Side-chain swaps in a minibinder for a Mycoplasma HNH protein

The target is an HNH endonuclease domain-containing protein from an unclassified Mycoplasma.

Target sequence: MTSQEQRNKIWRNYFGTKNEGVDFAGRKITKDGDWTEEHIMPSSIKRDNSYENVIPSHRKSNENKADYNTWSDGDYTYQVKNGSKQEGYYHYIIFRKSNNSNEWTQVTPSKLK

Starting binder sequence: VPVTPEMQAMWDRFLRERAERRAAAGLPPRDAIRTRAARIEYGREEMRFQEEHAEEDDEIIRRFLAR

Here is the predicted structure of the unmutated complex.
């Protein structure tokens, strides 16, 4: 599989047939743009190179997350949690909490499209 | 999508417990960690903490995903 075919699959898994959307931090990305193939659970912490651990993200979101499974920006704290081992599901899910409240929200999908 | 109030309370308790364990061990809070190696180790501590609580944490996530 070529690297472009891999990128297309990662995009389709996350966004389906859409040509644009927002990443886990709310940053806009476009299908043909320069988005990053983001490991939800970073390889430095637990190796999982499957498509069920890879999502598209904006370069700035990738830089802020780096190779962490818990991180913050000025507004939110993010945390990686277990998803599902079932076929068609992401292995991990990102949730975030406002730094000013106790409101955790899911910011990446549970299922591949 | 907001998580349930039960999940909110559980995960806030987990954050407090992790912060307390680190303070008791003389380790810096997450925001004060300055090296990549220490930040990676923090992430591995998080995974171990999730495993310690996996029965309740994975179950509550599973119920949430099933809605």
């Amino acid at each position: 599989m070529t690297s472009q075919e891999q990128r297309n699959k990662i995009w389709r898994n996350y966004f389906g047939t859409k040509n644009e959307g927002v990443d886990f931090a709310g940053r806009k990305i476009t299908k043909d743009g320069d988005w990053t193939e983001e490991h939800i659970m970073p390889s430095s912490i637990k190796r999982d190179n499957s498509y069920e651990n890879v999502i598209p993200s904006h370069r700035k979101s990738n830089e802020n997350k780096a190779d962490y499974n818990t991180w913050s920006d000025g507004d939110y704290t993010y945390q990686v949690k277990n998803g599902s081992k079932q076929e068609g599901y992401y292995h991990y899910i990102i949730f975030r909490k406002s730094n000013n409240s106790n409101e955790w929200t899911q910011v990446t999908p549970s299922k591949l499209k | 999508v907001p998580v349930t109030p039960e999940m909110q309370a559980m995960w806030d308790r987990f954050l407090r417990e992790r912060a307390e364990r680190r303070a008791a061990a003389g380790l810096p809070p997450r925001d004060a960690i300055r090296t990549r190696a220490a930040r990676i180790e923090y992430g591995r501590e998080e995974m171990r903490f999730q495993e310690e609580h996996a029965e309740e944490d994975d179950e509550i996530i599973r119920r949430f995903l099933a809605r």

All structures and binding outcomes here are computed predictions, so experiments might show something different.

Problem: Suppose Leu15, in the binder's first helix, is swapped to Phe. What happens to binding relative to the reference, the best design so far (here the starting one)?

Solution: It is predicted to weaken. Leu15 rests against target Trp104, and Phe keeps that contact while also reaching target Gln79. However, binder Gln8 stops packing against Trp104, and binder Met47 leaves target Ile45 and Lys46. The larger ring may disturb the surrounding fit.

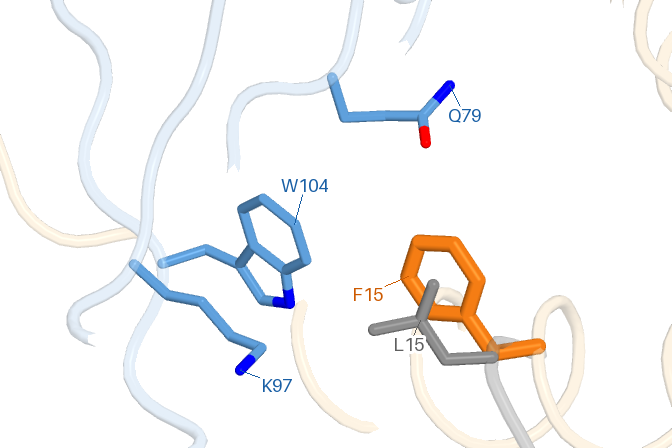
Leu15 to Phe, with the old side chain gray, the new one orange, and target Gln79, Lys97 and Trp104 blue. Throughout, dashed lines are the polar contacts of just the one model drawn; the text follows the consensus of the predictions, so the two can differ.

Problem: Does the Met7 to Phe variant, also changed in the first helix, bind more tightly or more loosely than the reference?

Solution: Far more loosely, by prediction. Met7 has no lasting target contact, whereas Phe meets target Phe95. Elsewhere, binder Asp57 loses its salt bridge to target Lys81, and binder Gln50 moves its hydrogen bond from the backbone of target Val80 to that of Asn82. Accommodating the ring seems to cost more than the aromatic contact returns.

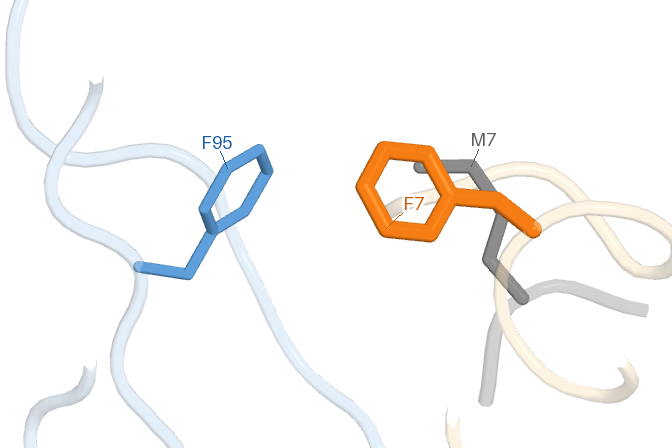
Met7 to Phe, shown with target Phe95.

Problem: With Gln8 to His in the first helix, does the binder hold the target less or more avidly?

Solution: About equally avidly, as modelled. His keeps Gln's packing against target Glu103 and Trp104 and adds Asn102, but loses the hydrogen bond to the Trp104 backbone. These changes may cancel, and the reference keeps Gln.

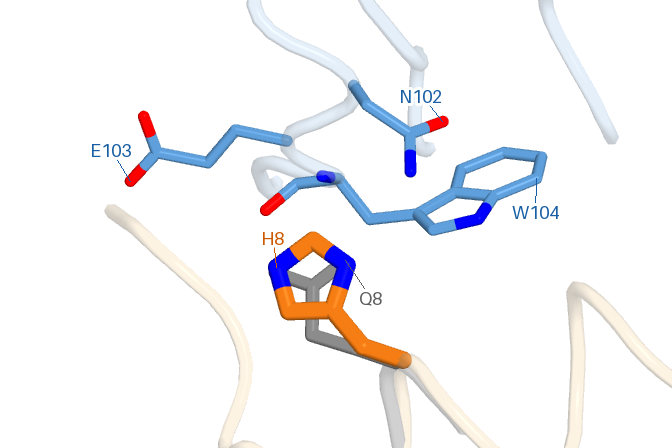
Gln8 to His, with target Asn102, Glu103 and Trp104.

Problem: Is Arg18 to Val, later in the first helix, a gain or a loss for binding?

Solution: A large predicted loss. Arg18 only grazes target Thr70 and Gln79, yet the variant cannot be placed reliably on the target. Such light contacts do not explain the result, though Val's branching near the backbone generally suits helices poorly.

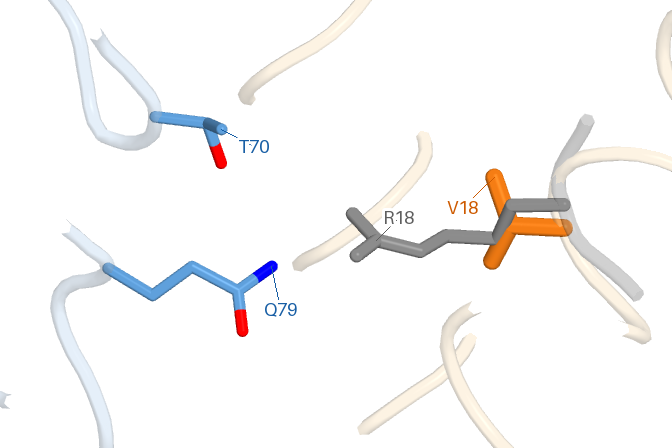
Arg18 to Val, with target Thr70 and Gln79.

Problem: Is the Arg39 to Val variant, changed in the second helix, going to bind worse?

Solution: Yes, far worse in the prediction. Both side chains lie against target Tyr68, so the local contact offers no explanation. Farther away, some contacts form, but binder Asp58 loses its hydrogen bond to target Asn82 and binder Leu65 leaves target Ile93, suggesting that the helix sits differently.

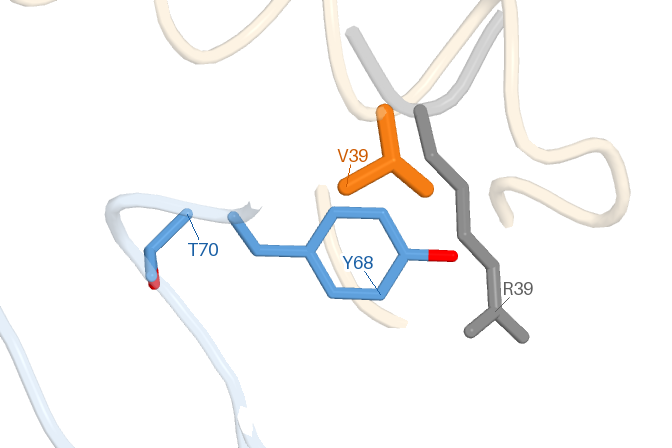
Arg39 to Val, with target Tyr68 and Thr70.

Problem: Suppose Leu65 to Tyr is introduced near the end of the second helix. What happens to binding?

Solution: It is expected to weaken greatly. Leu65 nestles against target Ile93. Tyr keeps this contact, adds target Gly83, Phe95 and Ser110, and hydrogen-bonds to the Asn82 backbone. Meanwhile binder Asp58 loses its bond to Asn82, and binder Ile61 comes off target Lys81. The bulky ring may gain its contacts at its neighbours' expense.

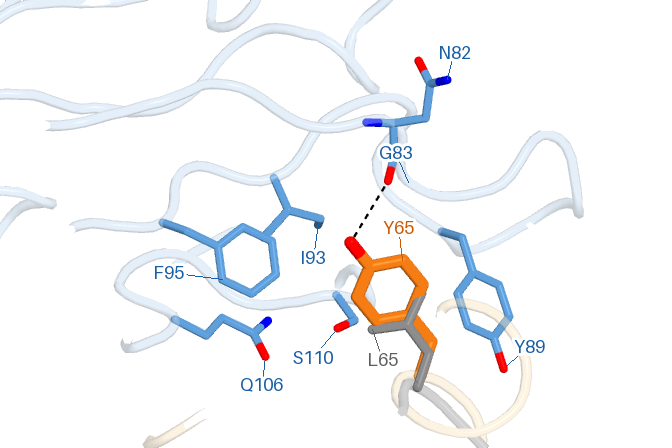
Leu65 to Tyr, with target residues including Asn82, Ile93, Phe95 and Ser110.

Problem: Does Asp58 to Leu, in the second helix, make binding tighter or looser?

Solution: Neither; predicted binding is about the same. A hydrogen bond to target Asn82 gives way to packing against that residue, while binder Met47 loses target Ile45 and Lys46. Either kind of contact with Asn82 appears acceptable, and Asp stays.

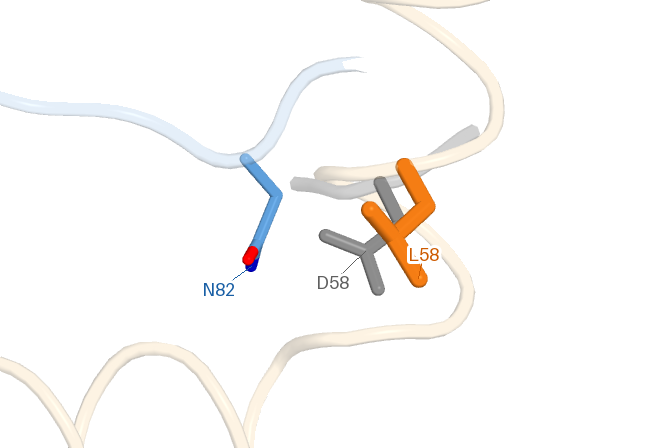
Asp58 to Leu, shown with target Asn82.

Problem: Does the Gln8 to Met variant bind less or more avidly than the reference?

Solution: Far less avidly, by prediction. No dependable bound arrangement emerges, so its contacts are unknown. Met cannot donate Gln's hydrogen bond to the target Trp104 backbone, but His loses that bond without harm. A broader need for polarity beside this target loop would fit both results.

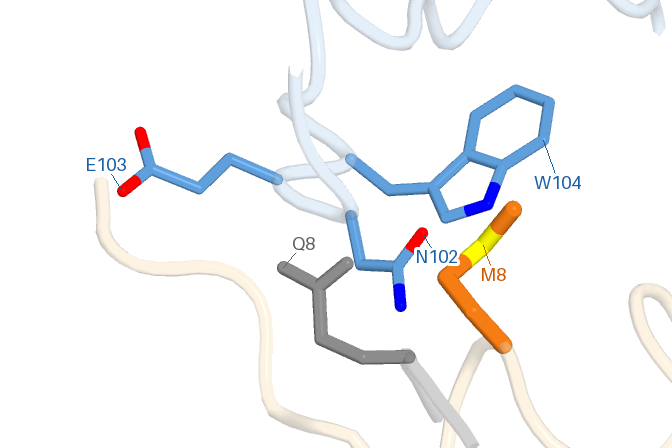
Gln8 to Met, laid onto the reference's pose, with target Asn102, Glu103 and Trp104.

Problem: Is Leu65 to Phe a gain or a loss for binding?

Solution: Seemingly a large loss, as computed. The variant's position on the target is uncertain, leaving no contacts to compare. Since Tyr also fares badly, an aromatic ring may be too bulky or rigid for Leu's place beside target Ile93.

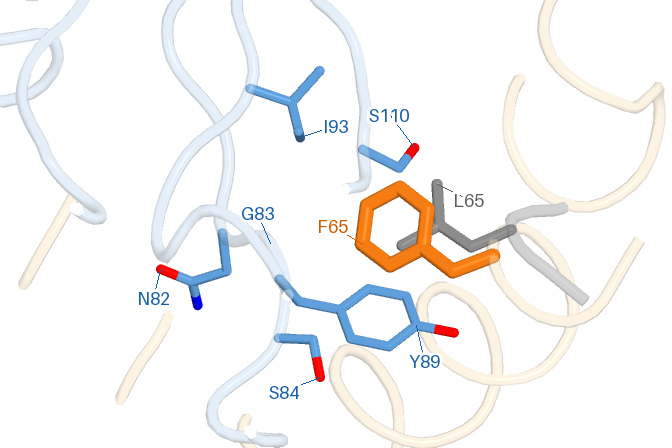
Leu65 to Phe, with target residues including Gly83, Tyr89 and Ile93.

Problem: Is the Leu65 to Lys variant going to bind worse?

Solution: Yes, it is predicted to bind far worse, again without a trustworthy bound structure. Lys brings a charge to the position that meets hydrophobic target Ile93. Together, the swaps here suggest a preference for a nonpolar side chain of Leu's size.

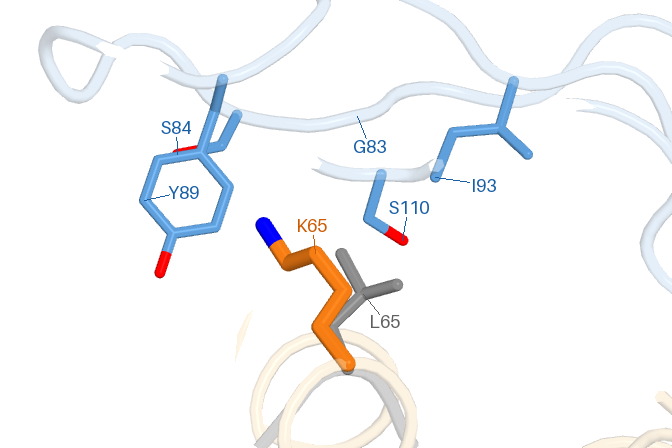
Leu65 to Lys, with target residues including Tyr89, Ile93 and Ser110.

Problem: Suppose Arg30 to Val is introduced in the loop between the binder's helices. What happens to binding?

Solution: Predicted binding drops sharply. Arg30 lies along target Thr70 and Trp71, whereas Val makes no persistent contact, probably because it is too short. Binder Gln50 also loses its bond to target Val80, and binder Glu46 replaces Asp57 in the salt bridge to target Lys81.

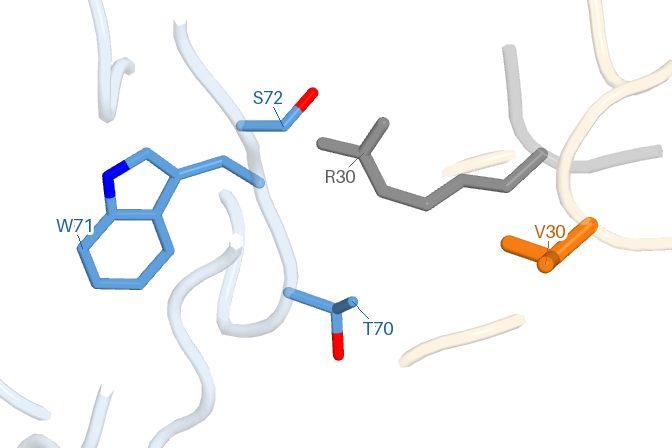
Arg30 to Val, with target Thr70, Trp71 and Ser72.

Problem: Does the Arg30 to Phe variant bind more tightly or more loosely than the reference?

Solution: More tightly, as modelled. Phe preserves the contacts with target Thr70 and Trp71 and extends to Ser72. Arg and Phe both offer reach and a flat face, which Val lacks, so shape may matter more than charge against this strand. This variant becomes the reference.

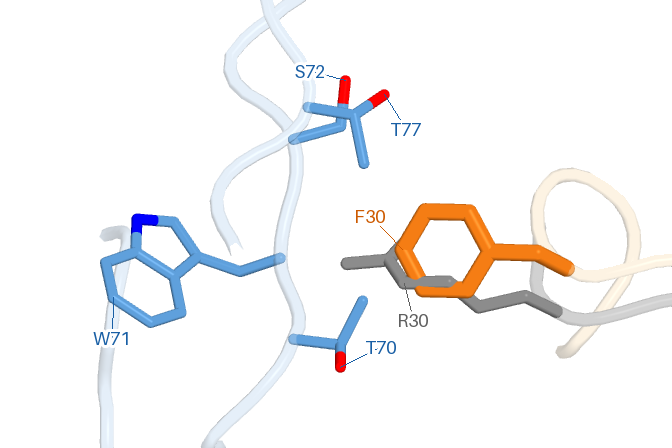
Arg30 to Phe, with target Thr70, Trp71, Ser72 and Thr77.

Problem: With Phe30 in place, does Phe64 to Tyr in the second helix make binding less or more avid?

Solution: Less avid, by prediction. Tyr retains Phe's contacts with target Phe95 and Gln106 and adds a hydrogen bond to Gln106. But binder Gln50 switches from target Val80 to Asn82, and target Lys81 trades binder Asp57 for Glu46. That rearrangement may outweigh the added bond.

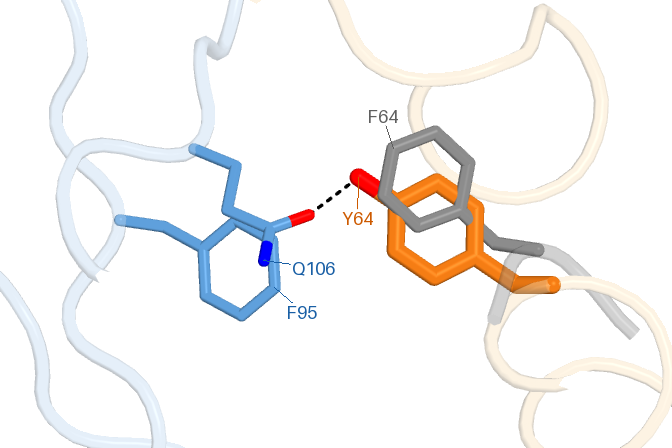
Phe64 to Tyr, with target Phe95 and Gln106.

Problem: Is Gln8 to Asn a gain or a loss for binding?

Solution: A predicted gain. In this reference, Gln8 hydrogen-bonds to the backbones of target Asn102 and Trp104 and leans on Glu103 and Trp104. Asn retains just the Trp104 bond and the Glu103 contact. Binder Arg44 gains target Ile45, while binder Asp12 and Leu15 lose Trp104 and binder Phe64 loses target Phe95. The contacts do not readily explain the gain, though a shorter polar group may fit this loop better. The reference now carries Asn8 and Phe30.

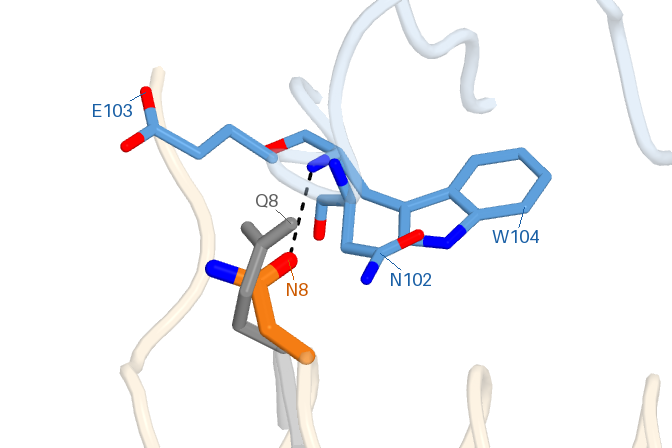
Gln8 to Asn, with target Asn102, Glu103 and Trp104.

Problem: Is the Ile40 to Asn variant, changed in the second helix, going to bind worse?

Solution: No, about equally in the prediction. Ile touches target Ser44, Asp67 and Tyr68, while Asn instead hydrogen-bonds to Asp67. The bond may offset the lost packing on this fairly polar patch. Ile is retained.

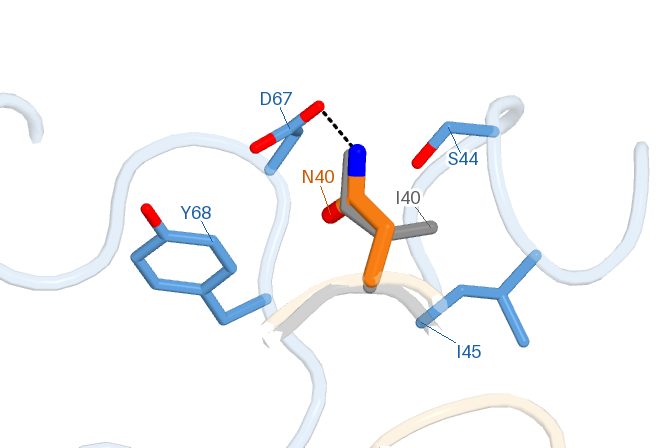
Ile40 to Asn, with target Ser44, Ile45, Asp67 and Tyr68.

Problem: Suppose Asp12 to Asn is introduced in the first helix. What happens to binding?

Solution: It is expected to weaken. Asn keeps Asp's contact with target Asn102 and adds hydrogen bonds to that residue's backbone and to target Trp104. Among other shifts, binder Asn8 leaves target Glu103 and binder Glu46 leaves target Gln79. The mixed changes give no clear cause, though the negative charge may be useful near target Lys97.

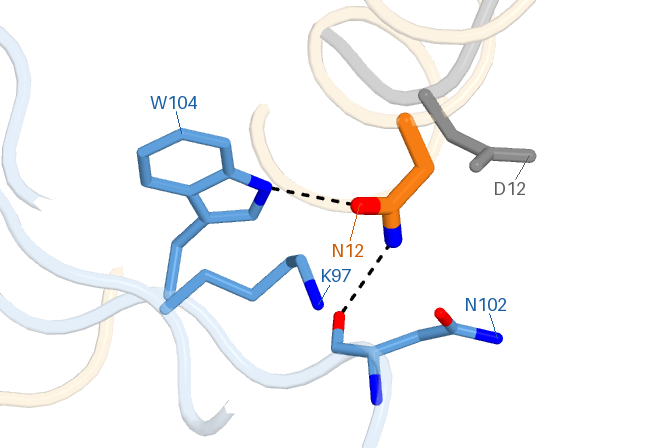
Asp12 to Asn, with target Lys97, Asn102 and Trp104.

Problem: Does the Ile40 to Val variant bind more tightly or more loosely than the reference?

Solution: Neither; it is modelled to bind about as well. The smaller Val keeps target Tyr68 but no longer reaches Ser44 or Asp67. With Asn also tolerated, this position appears forgiving, and the reference is unchanged.

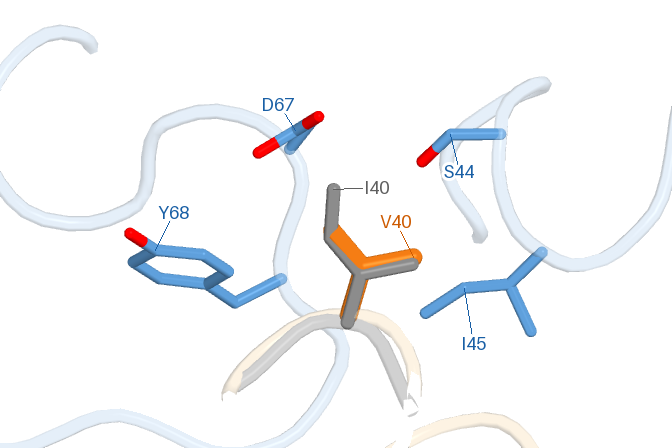
Ile40 to Val, with target Ser44, Ile45, Asp67 and Tyr68.

Problem: With Gln50 to Ser in the second helix, does the binder hold the target less or more avidly?

Solution: Less avidly, as computed. Gln hydrogen-bonds to the backbone of target Val80, whereas Ser finds no stable partner. Although polar, it is probably too short to reach that strand.

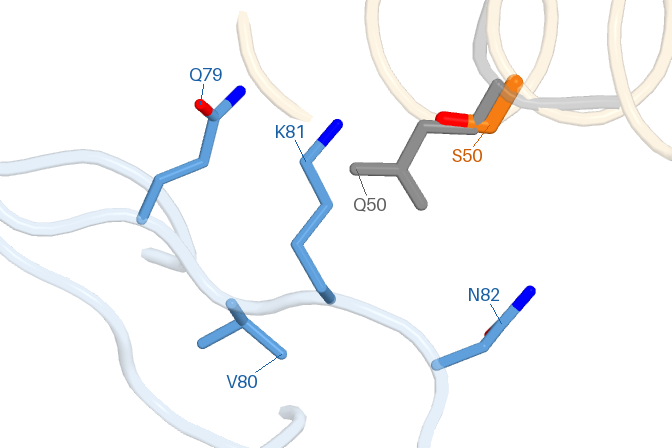
Gln50 to Ser, with target Gln79, Val80, Lys81 and Asn82.

The best design overall combines Arg30 to Phe with Gln8 to Asn. It is predicted to bind far better than the start, with a confidently modelled interface.

Final binder sequence: VPVTPEMNAMWDRFLRERAERRAAAGLPPFDAIRTRAARIEYGREEMRFQEEHAEEDDEIIRRFLAR

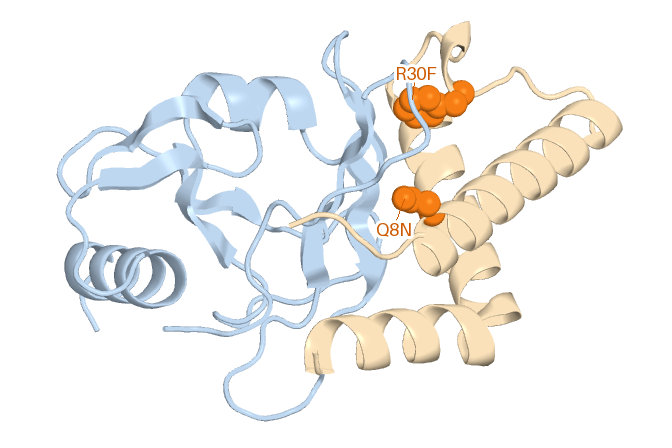
The final complex, with the target pale blue, the binder pale orange, and binder Asn8 and Phe30 as orange spheres.

The predictions favor a binder whose Val1 and Val3 pair backbone to backbone with target Gln106 and Trp104, and whose Trp11 covers target Lys81, Phe95 and Trp104. Along the second helix, binder Arg36 and Asp57 form salt bridges with target Asp67 and Lys81, and binder Gly43 and Arg44 hydrogen-bond to target Asn69 and Ser44. These roles come from the modelled structure alone, as no swap tests them.

Among the tested binder positions, the predictions favor a short polar amide at 8, a flat aromatic ring at 30, a hydrogen-bonding side chain at 50 long enough to reach target Val80, and Leu at 65. They also favor keeping Asp12, Arg18 and Arg39, while positions 40 and 58 accept both polar and nonpolar choices. They disfavor Phe at 7 or 15, Met at 8, Val at 18, 30 or 39, Tyr at 64, and Phe, Tyr or Lys at 65, even where the swap adds contacts of its own.